The target is an importin N-terminal domain-containing protein from Euphyllophyta, and the binder is a 63-residue minibinder.

Target sequence: MAFSSADLLAVCGLLEKALSQDESLRKPAESALTAGENNPGFCSLLLEIMASKDINVNSSARWLASVYLKNNINHCWRVRRDSPVTDEEKSYVRNKLLDLIREENSQIAVQLALVICKIARFDYPKEW

Starting binder sequence: MSRFRKLVDYLVRLLRNNGMFRLASQIESIARAWEESGDSDEESELRLLREFERLLEAYDREQ

Co-folded model of the target and the binder:
């Protein structure tokens, strides 16, 4: 499943607004991010932001992306007919996570470790 | 080396690379105790994953 550069930019914008102290910016962004888990490919978008080496993506946005990714896994990873996360997306995420061993931001590294543990509890050993 | 041990090694290496030596050592110690017990069934591995998650969540809350 592919996502566009526009999708990535839009989610980065939401994450930045969700980090704002201005409640009129923050609350709608938080709602949009929570609702976003219903969209196919959202899990992959969050992962790409968390893993980004683009200097224009700040570490707070990367960290917040990882928090929403954890929540998405908790809510959507189990096999269900209404799940927005396909087997193809699960395979992409599992393989991408293994490439992130070189993470150098400690807050993001903790979130990465948590994400790995949460996925393993569902998928290990049969799927992963 | 077992796939579970490979997962443990990944977590420990990631945490050590980021200076979280105490947390990495805790995870390694739990994994070594499990290996020494001789229990290598799927249920025991899943129990360890829950324990690792608990340790990581506690660390995360303290930040």
């Amino acid at each position: 499943m592919a996502f566009s550069s526009a999708d990535l930019l839009a989610v980065c914008g939401l994450l930045e607004k969700a980090l704002s102290q201005d409640e009129s910016l923050r609350k709608p962004a938080e709602s949009a991010l929570t609702a976003g888990e219903n969209n196919p490919g959202f899990c992959s978008l969050l992962l790409e932001i968390m893993a980004s080496k683009d200097i224009n993506v700040n570490s707070s946005a990367r960290w917040l992306a990882s928090v929403y990714l954890k929540n998405n896994i908790n809510h959507c990873w189990r096999v269900r007919r209404d799940s927005p996360v396909t087997d193809e997306e699960k395979s992409y995420v599992r393989n991408k996570l293994l490439d992130l061993i070189r993470e150098e931001n400690s807050q993001i590294a903790v979130q990465l470790a948590l994400v790995i543990c949460k996925i393993a509890r569902f998928d290990y050993p049969k799927e992963w | 080396m077992s796939r579970f041990r490979k997962l443990v090694d990944y977590l420990v290496r990631l945490l050590r690379n980021n200076g979280m030596f105490r947390l990495a050592s805790q995870i390694e110690s739990i994994a070594r105790a499990w290996e020494e017990s001789g229990d290598s069934d799927e249920e025991s591995e899943l129990r360890l994953l829950r324990e690792f998650e608990r340790l990581l969540e506690a660390y995360d809350r303290e930040q």

All structures here are computed models, and the effect of every sequence change is inferred from a structure prediction model's confidence in the interface, not measured in an experiment.

The first variant carries two swaps in helix 3 of the binder, E42W and D60Y. Together they probably impair binding. In the starting design, D60 sits near the end of the helix, where it packs against target V110 and hydrogen-bonds to target Q111. Y60 gives up both contacts and rests on target W63 instead. At the other swap, E42 touches target P125, and W42 touches the same proline and nothing more. The loss of a polar partner for Q111 may explain part of the decline, but the two swaps are not separated. The starting design remains the working design.

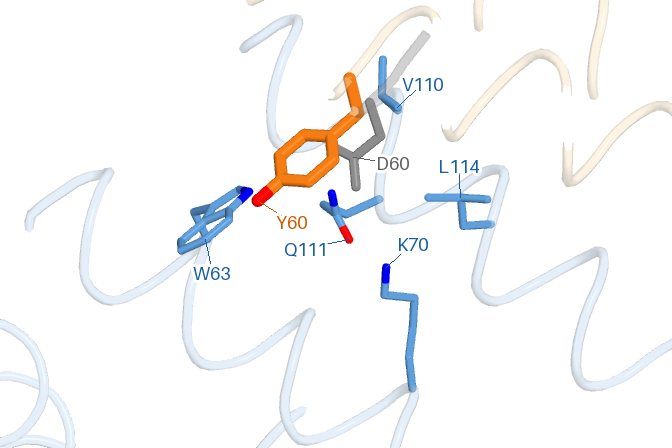
Close-up of D60Y, with the old side chain in gray, the new one in orange and target residues W63, K70, V110, Q111 and L114 in blue. Here and below, any dashes link polar atoms that lie close in one sampled model; the text counts only contacts that most of the models share.

The next variant has a single swap, N18L, at the end of helix 1. Its affinity probably sinks far below that of the working design. The N18 side chain hydrogen-bonds to the backbone of target E103, N105 and S106, and it also packs on E104, S106 and A109. L18 keeps contact with E104 and A109 and gains one with E103, but it can form none of the hydrogen bonds. Nearby, binder L14 loses its contact with A109. A likely reason for the drop is that a purely greasy side chain leaves this polar stretch of the target without hydrogen-bonding partners. N18 stays.

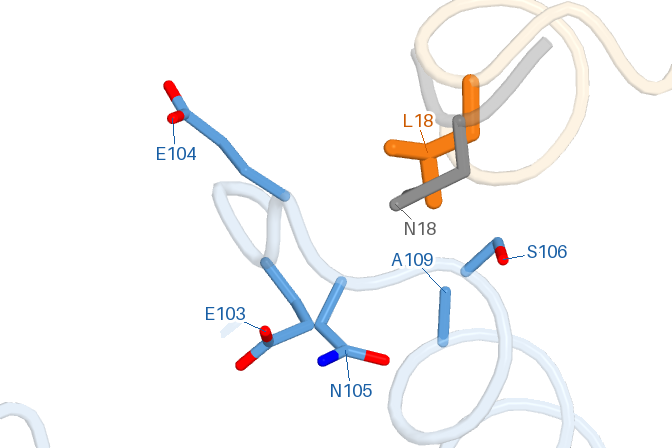
Close-up of N18L, with target residues E103, E104, N105, S106 and A109.

Y10L changes a residue in the middle of helix 1. The binder with Y10L is predicted to underperform the working design. Y10 lies across target L98, I101 and I116, and its side chain hydrogen-bonds to the backbone of L97 and I101. L10 touches only I101, and binder R13 also lets go of that residue. Leucine is smaller than tyrosine and has no ring, so it probably fills this greasy site less well. The lost hydrogen bonds could matter too, and this swap alone cannot tell the two effects apart. Y10 is kept.

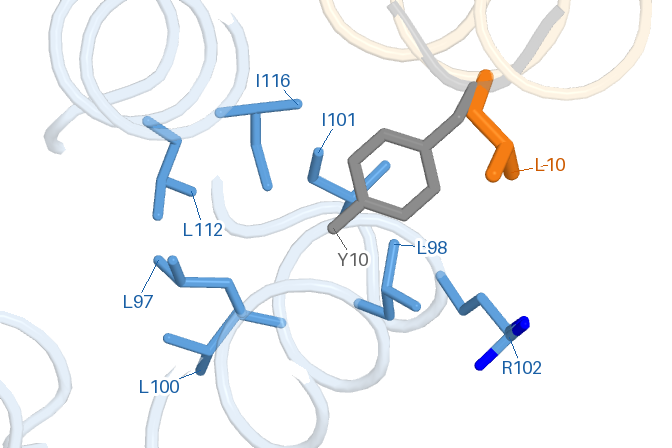
Close-up of Y10L, with target residues L97, L98, L100, I101, R102, L112 and I116.

L56I exchanges one greasy side chain for another of the same size in helix 3. Per the model, binding after L56I, relative to the working design, moves upward. Both L56 and I56 pack on target A113 and L114, so the direct contacts do not explain the gain. The changes lie elsewhere: binder L7 and L46 now reach target Y124, and L11 reaches C117, while F4 loses Y124 and L49 trades A120 and R121 for Y124. A small shift of the helices could account for this, though that is only a guess. I56 is carried forward into the new working design.

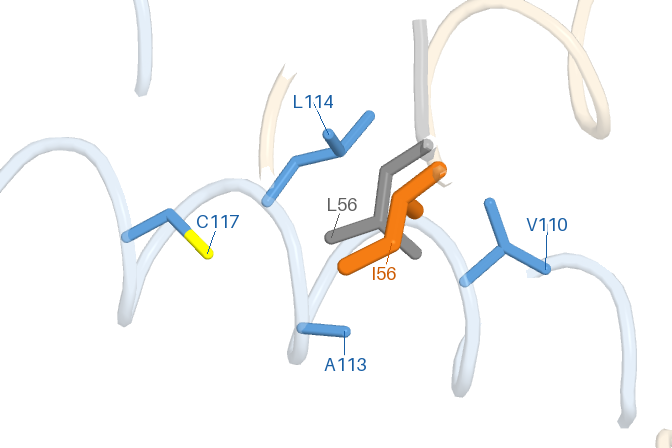
Close-up of L56I, with target residues V110, A113, L114 and C117.

The following variant pairs N18F in helix 1 with L49I in helix 3. The pair is likely a large setback. In the current working design, N18 hydrogen-bonds to the backbone of E103 and packs on S106 and A109. F18 keeps those packing contacts and adds E104, but it has no polar group to replace the hydrogen bond. I49 still touches Y124, as L49 did. Elsewhere, Y10 and N17 each lose a hydrogen bond to the backbone of I101, and L7 leaves Y124. The loss of polarity at position 18 is a plausible cause, but the pair alone cannot show which swap does the harm. Neither is kept.

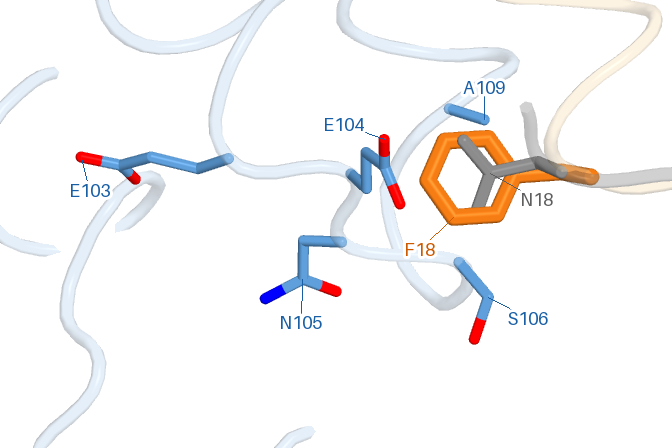
Close-up of N18F, with target residues E103, E104, N105, S106 and A109.

D60M returns to the end of helix 3, this time with no second swap. D60M probably impairs binding. M60 still packs on V110 and adds a contact with L114, yet the hydrogen bond from D60 to Q111 disappears. The long, greasy side chain therefore gains surface contact and loses a polar one. Because D60Y also lost the Q111 bond, in a variant that also fell short, the bond may be worth more here than additional packing. D60 remains.

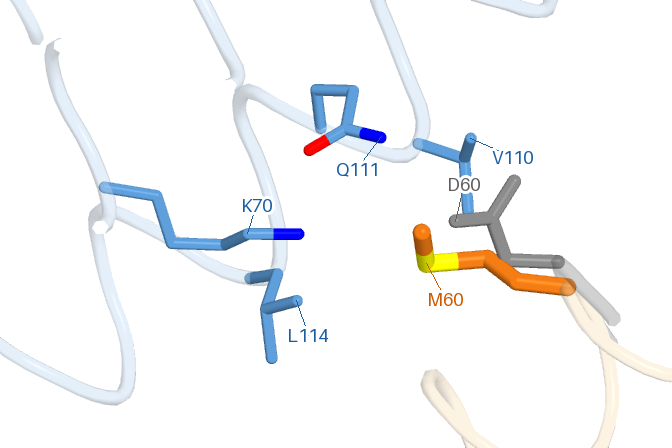
Close-up of D60M, with target residues K70, V110, Q111 and L114.

L49I now appears by itself. The variant's affinity probably stays level with that of the working design. L49 packs on target Y124, and I49 packs on Y124, C117 and A120, while L7 loses Y124. Leucine and isoleucine are equally large and equally greasy, which fits the lack of change. The result also bears on the earlier N18F and L49I pair: since L49I is close to neutral alone, most of that predicted loss probably came from F18. The working design keeps L49.

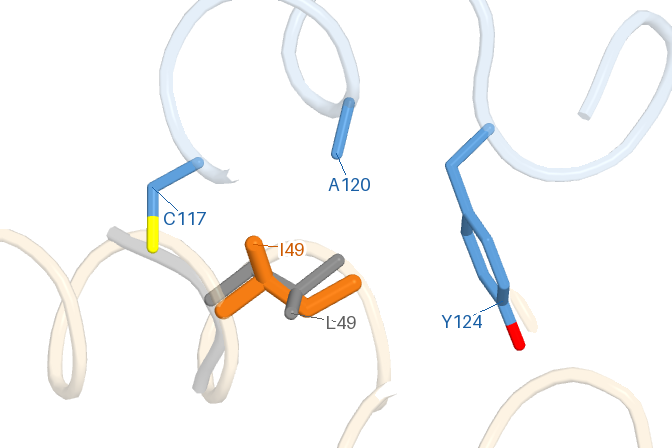
Close-up of L49I, with target residues C117, A120 and Y124.

Two swaps in helix 1, Y10F and N18L, are combined next. The binder with both is predicted to underperform the working design by a wide margin. F10 keeps all the packing of Y10 on L98, I101 and I116, but loses the hydrogen bonds to the backbone of L97 and I101. L18 again loses the hydrogen bond to E103, along with contact to S106, and L14 again loses A109. N18L alone was already predicted to be far worse, so it could account for most of this drop. What F10 contributes stays hidden in this pair. Both swaps are dropped.

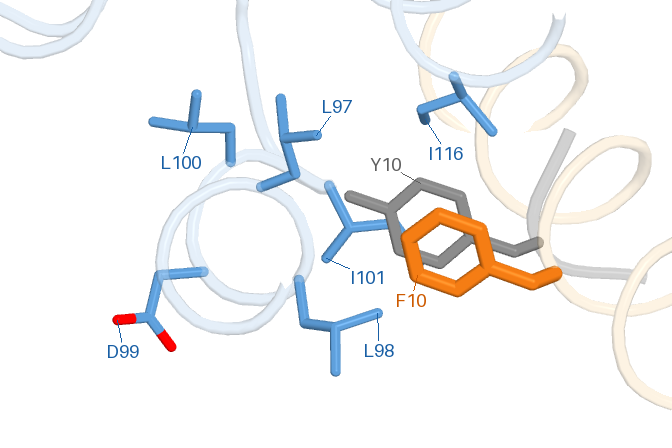
Close-up of Y10F, with target residues L97, L98, D99, L100, I101 and I116.

E45V and L49W come together, one turn apart on helix 3. Per the model, binding after the two swaps, relative to the working design, moves upward. E45 packs on Y124 and hydrogen-bonds to it; V45 keeps the packing but not the bond. L49 also leans on Y124, whereas W49 turns to C117 and A120. Binder F4 picks up Y124, while L11, E42 and L46 each lose a contact. The larger aromatic surface of W49 may suit the small, mostly nonpolar residues it meets, but the gain belongs to the pair and cannot be assigned to either swap. V45 and W49 both join the working design.

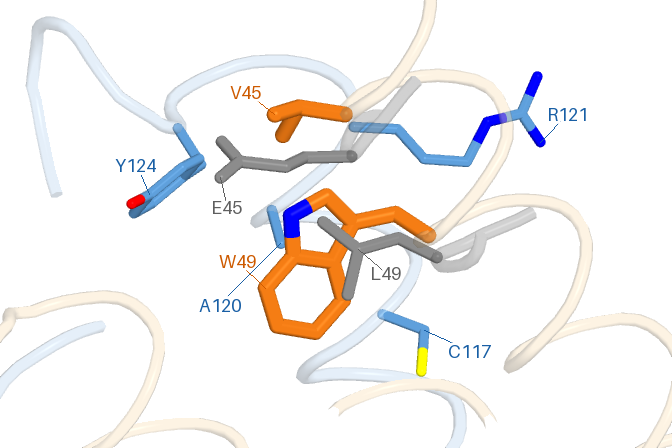
Close-up of L49W and E45V, with target residues C117, A120, R121 and Y124.

The next variant enlarges one residue and changes another in helix 1, through Y10W and L14Y. The pair is likely a major setback. Y10 now hydrogen-bonds to the backbone of L97, L100 and I101; W10 bonds only to the backbone of L98, and it touches L97 but no longer I101. At the other position, L14 packs on I101, A109, L112 and A113, and Y14 loses the last of these. Tryptophan is bulkier than tyrosine, and tyrosine brings a polar group into a greasy site, so either swap could be at fault. The working design keeps Y10 and L14.

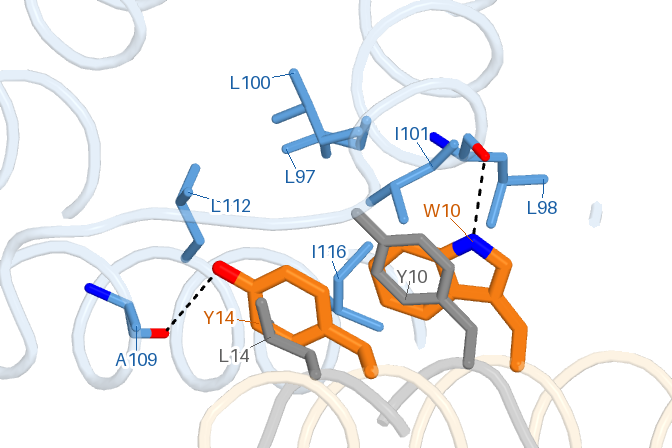
Close-up of L14Y and Y10W, with target residues L97, L98, L100, I101, A109, L112 and I116.

F4H, near the start of helix 1, is combined with L46F in helix 3. The pair probably makes no difference to binding. The backbone of residue 4 hydrogen-bonds to Y124 with either side chain, and H4 still packs on Y124 while adding P125. L46 and F46 both pack on R121. With the main contacts preserved at both positions, a level result is unsurprising, although two opposing effects could also cancel. Neither swap is carried forward.

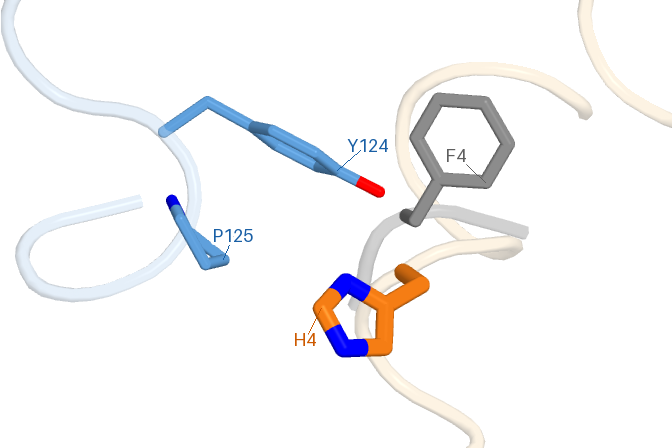
Close-up of F4H, with target residues Y124 and P125.

Y10F is now tried without a partner. The variant's affinity probably rises above that of the working design. F10 gives up the side-chain hydrogen bonds to the backbone of L97, L100 and I101, but holds on to L98, I101 and I116, and L7 gains contact with L98. The likely reading is that a fully nonpolar ring suits this greasy site better than one carrying a hydroxyl, even at the cost of those bonds. It also fits Y10L, where the ring and two of the packing contacts were lost. F10 enters the working design.

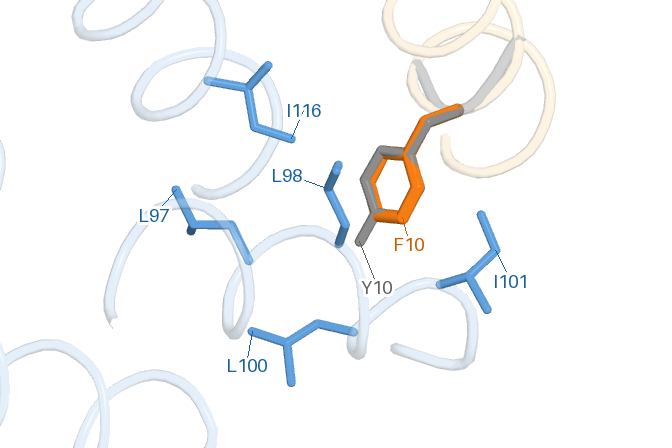
Close-up of Y10F, with target residues L97, L98, L100, I101 and I116.

F52S replaces a large aromatic residue in helix 3 with a small polar one. The binder with F52S is predicted to match the working design. Both F52 and S52 come only marginally near target C117. Around them, W49 loses its contact with C117 and E53 gains one. A residue with so little hold on the target has little to lose there, which probably explains the flat result. F52 stays.

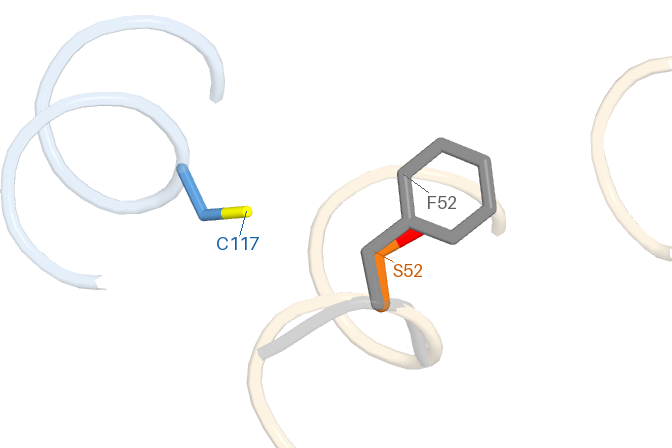
Close-up of F52S, with target residue C117.

E57H alters a charged residue further along helix 3. Per the model, binding after E57H, relative to the working design, moves neither up nor down. E57 packs on target L114, and H57 does the same. In the starting design E57 also formed a salt bridge with K118, but the working design no longer shows one, so the swap breaks no charge pairing. That may be why it costs nothing. E57 is retained.

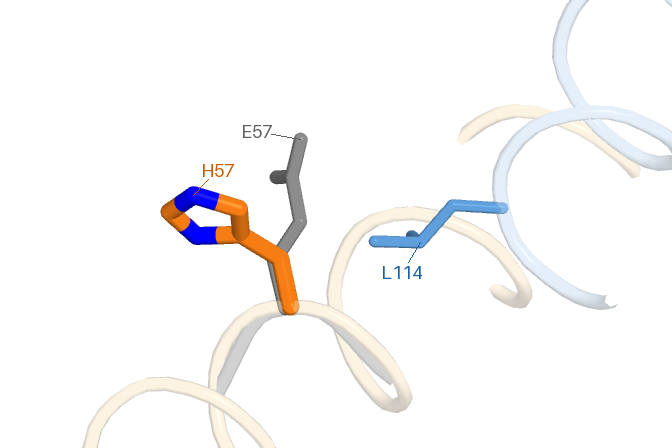
Close-up of E57H, with target residue L114.

N18Q lengthens the side chain at the end of helix 1 but keeps its amide group. The swap is likely a wash. N18 hydrogen-bonds to the backbone of E103 and packs on S106 and A109; Q18 does all of this and adds a hydrogen bond to the backbone of S106. Unlike leucine or phenylalanine, glutamine can still serve the polar backbone here, which probably explains why it holds level. The additional bond brings no predicted gain, and N18 remains.

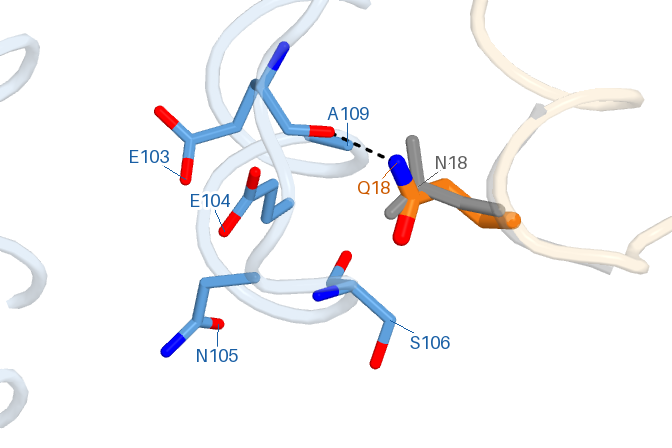
Close-up of N18Q, with target residues E103, E104, N105, S106 and A109.

L46V trims a greasy side chain in helix 3. It probably makes no difference to binding. L46 packs on target R121, and the shorter V46 hardly reaches it. The contact seems to add little, perhaps because a greasy side chain has only a modest attraction to a charged arginine. L46 is kept.

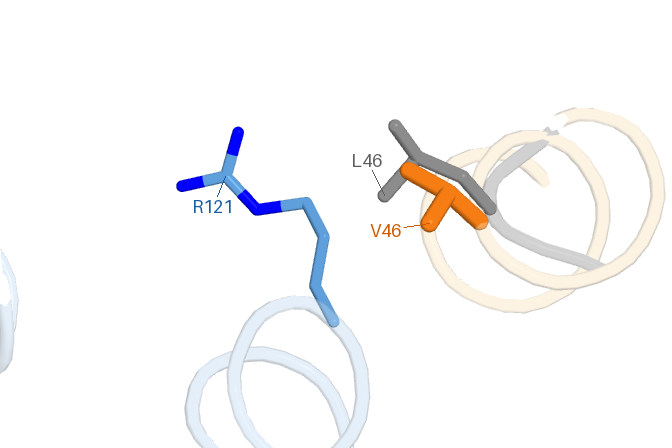
Close-up of L46V, with target residue R121.

The best design overall therefore differs from the starting one by four swaps, Y10F, E45V, L49W and L56I, and is predicted to bind far better than it.

Final binder sequence: MSRFRKLVDFLVRLLRNNGMFRLASQIESIARAWEESGDSDEESVLRLWREFERLIEAYDREQ

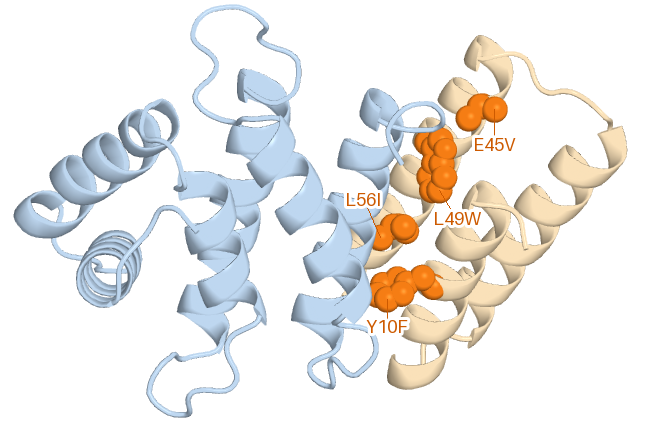
The whole final complex, with the target in pale blue, the binder in pale orange and the side chains that differ from the start shown as orange spheres.

The predictions favor a binder that lays two helices on this target and matches each patch by polarity. On helix 1, position 10 faces L98, I101 and I116 and favors a flat, nonpolar ring. Phenylalanine does better than tyrosine, and leucine does worse; tryptophan appeared only in a poor pair, so its own effect is uncertain. L14 fills a neighboring greasy site, and tyrosine there is doubtful for the same reason.

Position 18 needs a side chain that can hydrogen-bond to the backbone around E103. Asparagine and glutamine serve about equally, while leucine is strongly disfavored and phenylalanine probably is too. Greasy contact does not make up for the missing polar group.

On helix 3, position 60 favors aspartate, which pairs with Q111 beside V110. Methionine is disfavored, and tyrosine fared poorly alongside E42W. Position 56 favors isoleucine over leucine, for reasons the contacts leave open. Tryptophan at 49 with valine at 45 is favored as a pair against C117, A120 and Y124, though their shares are unknown. E53 forms salt bridges with K118 and R121 in the final model, so an acidic residue makes sense there, but no swap tested it.

Positions 46, 52 and 57 tolerate the single swaps tried, which leaves them open to changes made for other reasons. The main things to avoid are greasy replacements at 18 and 60, and the loss of the aromatic ring at 10.